A glutamate on an exposed helix marks this site on cytochrome c from Ekhidna, with more acidic residues around it and a nonpolar patch alongside. The effects on binding described here, like the structures behind them, are computed and have not been measured.

Target sequence: MKYASLLFLVVSLFSCSQKKKKKEVEAYPVLETMGYYQRFSQKLWLAGINKNWELADFYTHELEEVTEHLIEGDVIHDDYNLSNLTVQMLLPKIEKVEEAIRQKDEVLFLDNYKLMISSCNLCHNTTKHNFIKITTPNDSSIWNQNFSLD

Starting minibinder sequence: MSRREELRELRRILREFLRRVRRDPSSQQRQLIEFYRRIRRFPFSPASRRRLRRLFLRFYRSLVNSGELTRAQVRRVARAFLAVFRRALRD

That glutamate is the target's E68. The binder's second helix meets E68, I71 and E72, while its third runs from the target's H61 across E64 and E68 to V87, L91 and P92. All substitutions are in the binder, and each candidate is built on and compared with the best design so far.

## Candidate 1

Problem: Binder Y60 rests against target I71 and V87 and hydrogen-bonds to S83 and N84. What does Y60L do?

Solution: It is predicted to be strongly deleterious and is dropped. No reliable binding arrangement emerges. Leucine is nonpolar but shorter and lacks a hydroxyl, so it probably cannot bridge both kinds of partner.

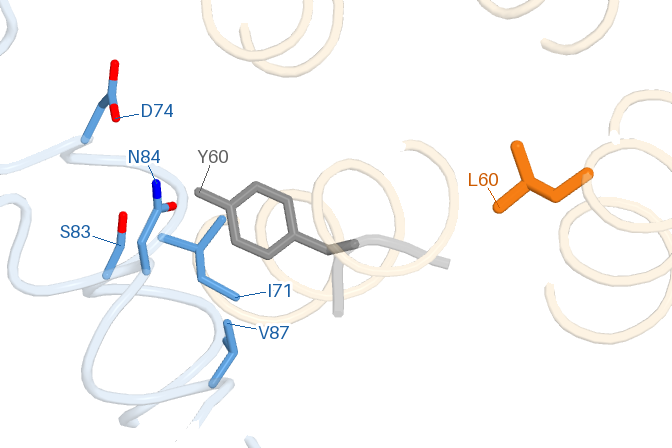
Y60L on the earlier pose near I71, S83, N84 and V87, with the old side chain gray, the new one orange and target residues blue. Only one of the repeated predictions is pictured each time, with dashes for its possible hydrogen bonds; the text follows the consensus of the predictions, so the two can differ.

## Candidate 2

Problem: Binder R61 lies across target V87, L91 and P92. Can R61V serve this nonpolar patch?

Solution: The substitution is predicted to be highly deleterious and is discarded. The binder's placement becomes uncertain, perhaps because valine is too short to cover the patch.

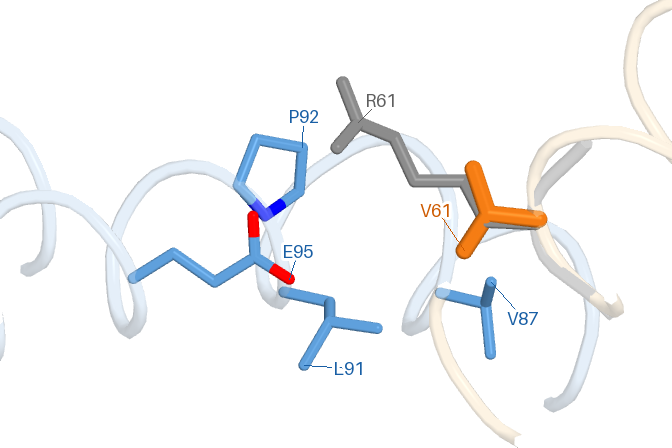
R61V near target V87, L91, P92 and E95.

## Candidate 3

Problem: Binder Y36 hydrogen-bonds to target E68, R53 forms a salt bridge with it, F56 touches I71, and Y60 spans I71 and V87. How do Y36F, R53H, F56S and Y60D fare together?

Solution: The set is predicted to be severely deleterious and is not kept. The model finds no dependable fit. Losing aromatic rings and partners for E68 while adding an acid could all contribute, but the effects cannot be separated.

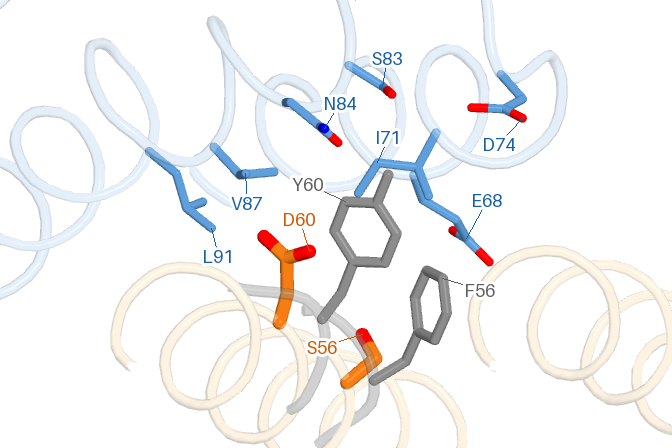
Y60D and F56S on the earlier pose, near target E68, I71, N84 and V87.

## Candidate 4

Problem: Binder I33 sits against target I71. What follows from making it polar with I33Q?

Solution: The change is predicted to be neutral, so I33 stays. Glutamine still touches I71 and adds a hydrogen bond to its backbone, which may offset the loss of nonpolar character.

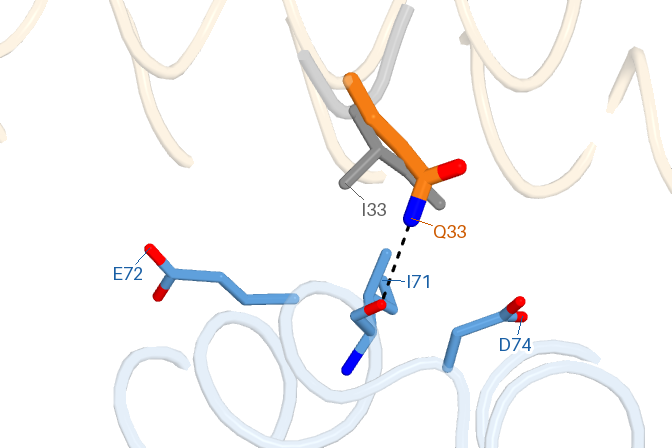
I33Q beside target I71, E72 and D74.

## Candidate 5

Problem: Binder Q29 only grazes target N81 and N84. Does Q29L matter?

Solution: Leucine is predicted to be neutral and is not adopted. It makes no lasting contact, and glutamine apparently contributes little in this design.

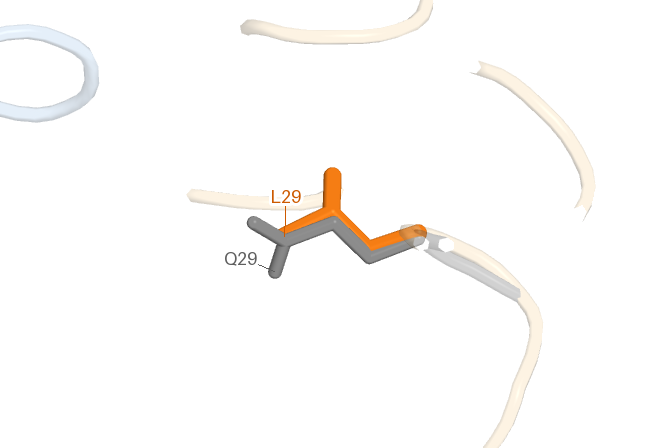
Q29L, with the old binder laid onto the new pose and no target residue close enough to draw.

## Candidate 6

Problem: Binder Y36 leans on target E68 and hydrogen-bonds to it. What happens with Y36H?

Solution: Histidine is predicted to be beneficial, giving a new best design so far. It preserves both interactions, and binder F56 now touches E68 too. The smaller ring may let the helices settle more closely around this glutamate.

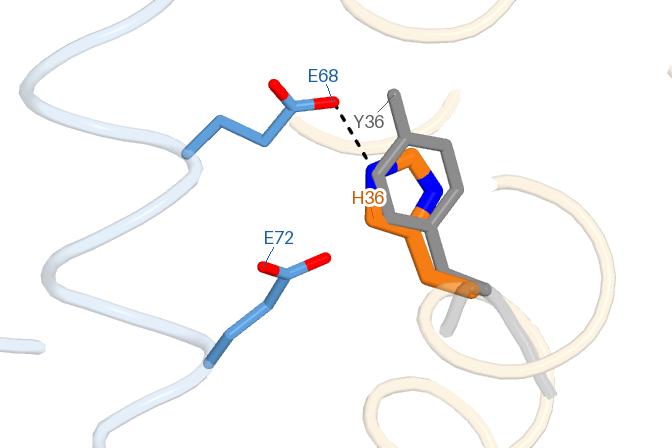
Y36H next to target E68 and E72.

## Candidate 7

Problem: Binder R40 forms a salt bridge with target E72, and R53 with E65 and E68. L57 nestles among E64, T67 and L91, while R61 covers V87 and P92 and pairs with E95. What is the effect of R40Y, R53F, L57V and R61Y?

Solution: Together they are predicted to be strongly deleterious, and the candidate is set aside. No trustworthy complex results. Removing so much positive charge opposite an acidic surface is a plausible cause, as is shortening L57, though neither is tested alone here.

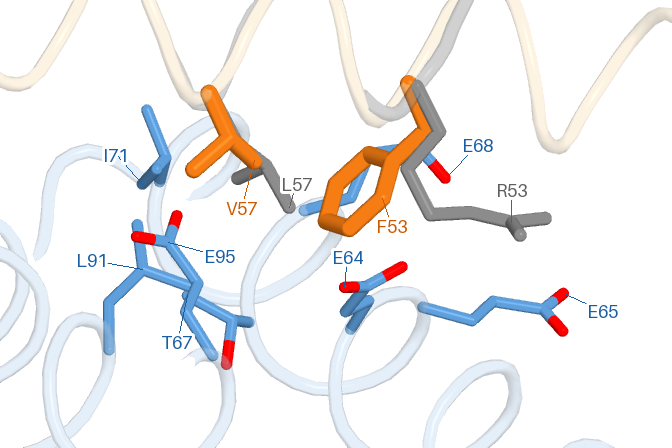
R53F and L57V on the earlier pose, near target E64, E65, T67, E68 and L91.

## Candidate 8

Problem: Binder Y60 contacts target I71 and V87 and hydrogen-bonds to N84. Can Y60N stand in?

Solution: Asparagine is predicted to be deleterious, so tyrosine remains. It touches I71 but loses V87 and N84. Taken with Y60L, this suggests that the position needs tyrosine's reach and its combination of ring and hydroxyl.

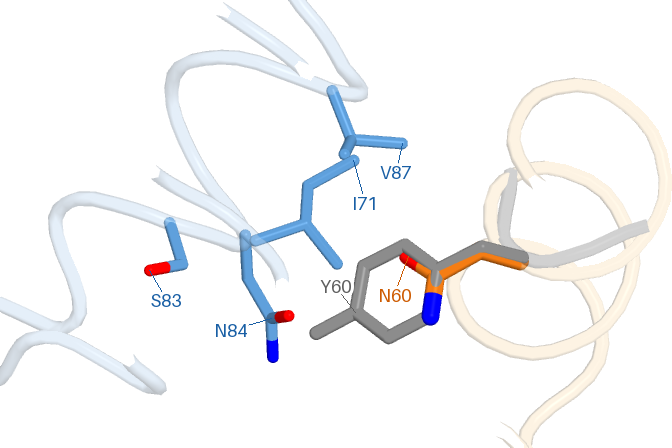
Y60N near target I71, S83, N84 and V87.

## Candidate 9

Problem: Binder Q29 now hydrogen-bonds to target N84, while R40, R54 and R61 pair with E72, E98 and E95, respectively. What do Q29V, R40E, R54E and R61A do together?

Solution: This combination is predicted to be highly deleterious and is rejected. The binder shifts to a different position, with V29 against target V107 and L110, E40 paired with K51, A61 on N138, and E54 just brushing N138. The reversed charges probably disfavor the original acidic site, although no single substitution can be blamed.

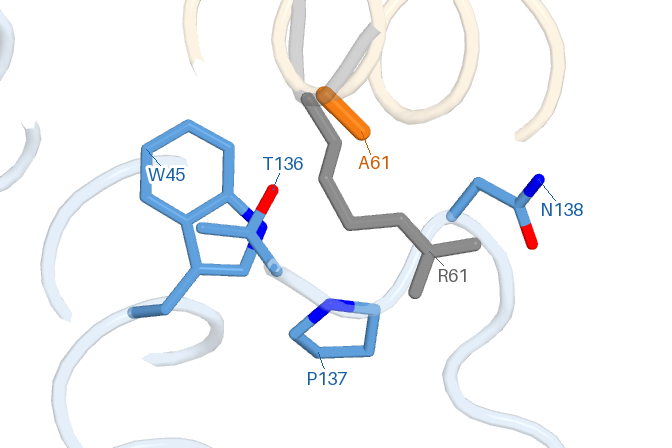
R61A, with the old binder laid onto the new pose, near target W45, T136, P137 and N138.

## Candidate 10

Problem: Binder Q29 makes a hydrogen bond with target N84. How does the similarly shaped glutamate of Q29E fare?

Solution: It is predicted to be severely deleterious and goes no further. The binder has no well-defined placement. Since leucine is tolerated here in the starting design, negative charge near an acidic target is a likelier cause than loss of the amide.

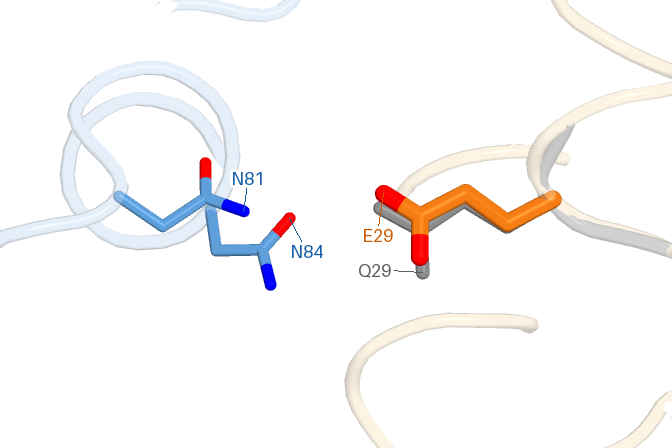
Q29E on the earlier pose, near target N81 and N84.

## Candidate 11

Problem: Binder R37 lies along target E72 and hydrogen-bonds to its backbone. Does R37K make a difference?

Solution: The substitution is predicted to be beneficial and joins H36 in the best design so far. Lysine keeps the charge and the same interactions, so the contacts do not explain the gain.

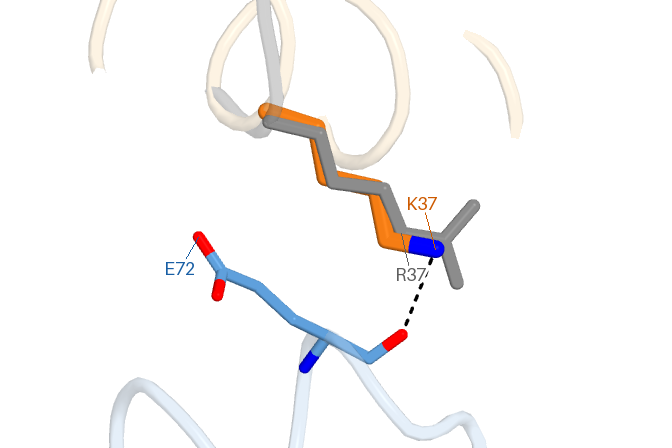
R37K beside target E72.

## Candidate 12

Problem: Binder S27, in a loop, has no stable target contact. R40 forms salt bridges with target E68 and E72, and R54 with E64 and E98. R61 covers V87 and P92 and pairs with E95. What comes of S27N, R40K, R54K and R61Y?

Solution: The group is predicted to be beneficial, and all of it is carried forward. N27 remains free of steady contact, and both lysines retain their salt bridges. Y61 gives up E95 but still covers V87 and P92, a surface that suits an aromatic ring. Binder R30 also gains a salt bridge to target D74. No substitution earns the credit alone, but R61Y, also present in candidate 7, is evidently tolerable in this company.

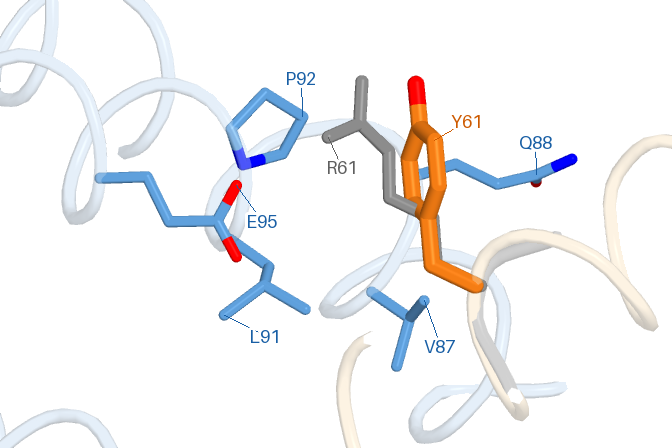
R61Y near target V87, Q88, L91, P92 and E95.

## Candidate 13

Problem: Binder F17, in the first helix, makes no persistent contact with the target. What does F17G do?

Solution: Removing the ring is predicted to be neutral, and F17 is retained. Glycine makes no contact either, which probably explains the indifference.

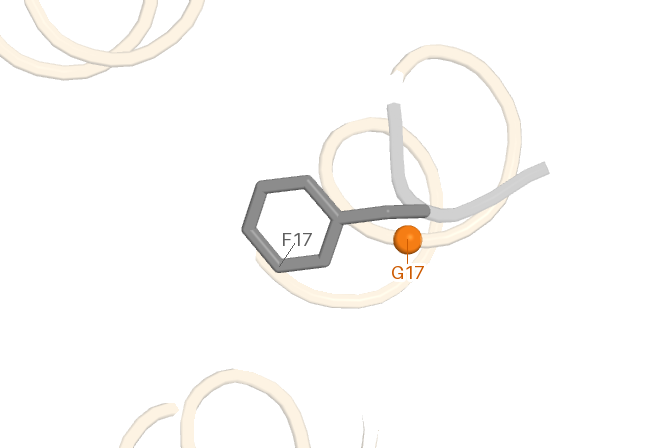
F17G, with no target residue close enough to draw.

## Candidate 14

Problem: Binder L10, also in the first helix, has no regular partner on the target. What about L10A?

Solution: Alanine is predicted to be neutral and is not taken up. It also stays clear of the target. Elsewhere, binder H36 touches target E72 and R50 hydrogen-bonds to H61, with no evident net gain.

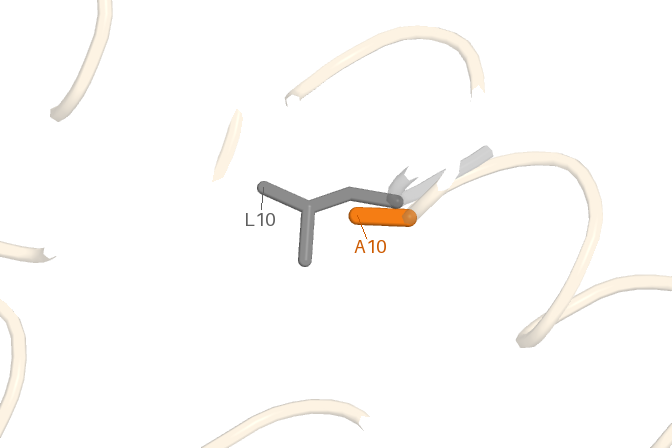
L10A, with no target residue near enough to show.

## Candidate 15

Problem: Binder R53 stretches along target E64, E65 and E68, forming salt bridges with the latter two. How does R53N fare?

Solution: The change is predicted to be strongly deleterious, and arginine stays. Asparagine touches only E68 and forms no salt bridge. This acidic cluster appears to need a long, positive side chain.

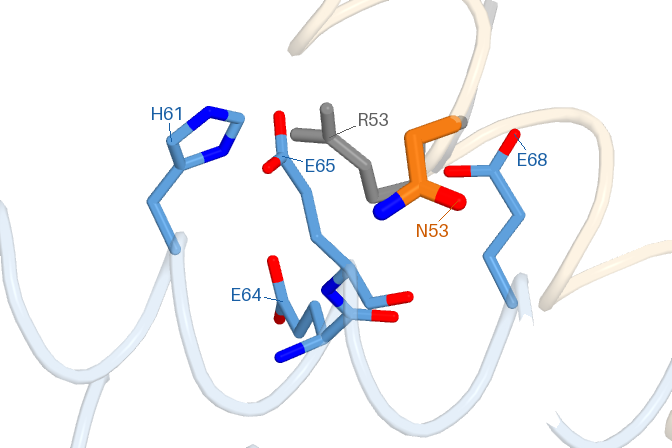
R53N facing target H61, E64, E65 and E68.

## What the target wants

The best design overall is candidate 12, carrying S27N, Y36H, R37K, R40K, R54K and R61Y. It is predicted to be far better than the start, with a confidently modelled interface.

Final sequence: MSRREELRELRRILREFLRRVRRDPSNQQRQLIEFHKRIKRFPFSPASRRRLRKLFLRFYYSLVNSGELTRAQVRRVARAFLAVFRRALRD

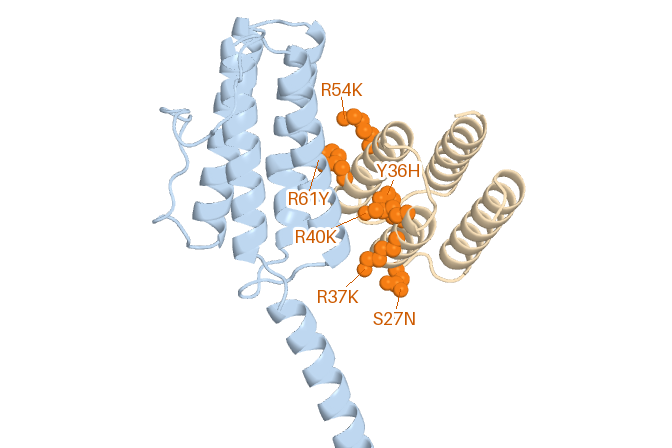
The final complex, with the target pale blue, the binder pale orange and side chains that differ from the start as orange spheres.

The predictions favor positive side chains facing the target's acids: binder R53 at E65 and E68, K40 at E68 and E72, K54 at E64 and E98, and R30 at D74. They prefer histidine to tyrosine at binder position 36, against E68, and lysine to arginine at 37, against E72.

Over the nonpolar patch, they favor large side chains: binder Y60 spanning I71 and V87 while hydrogen-bonding to N84, and tyrosine or arginine at 61 over V87 and P92. Binder F56 and L57 cover I71 and L91, although neither is tested alone. Position 33 accepts glutamine, and 10 and 17 tolerate smaller residues.

The predictions argue against shortening binder residues 53, 60 or 61, stripping away positive charge, and placing acids toward this site, even at a peripheral position such as 29.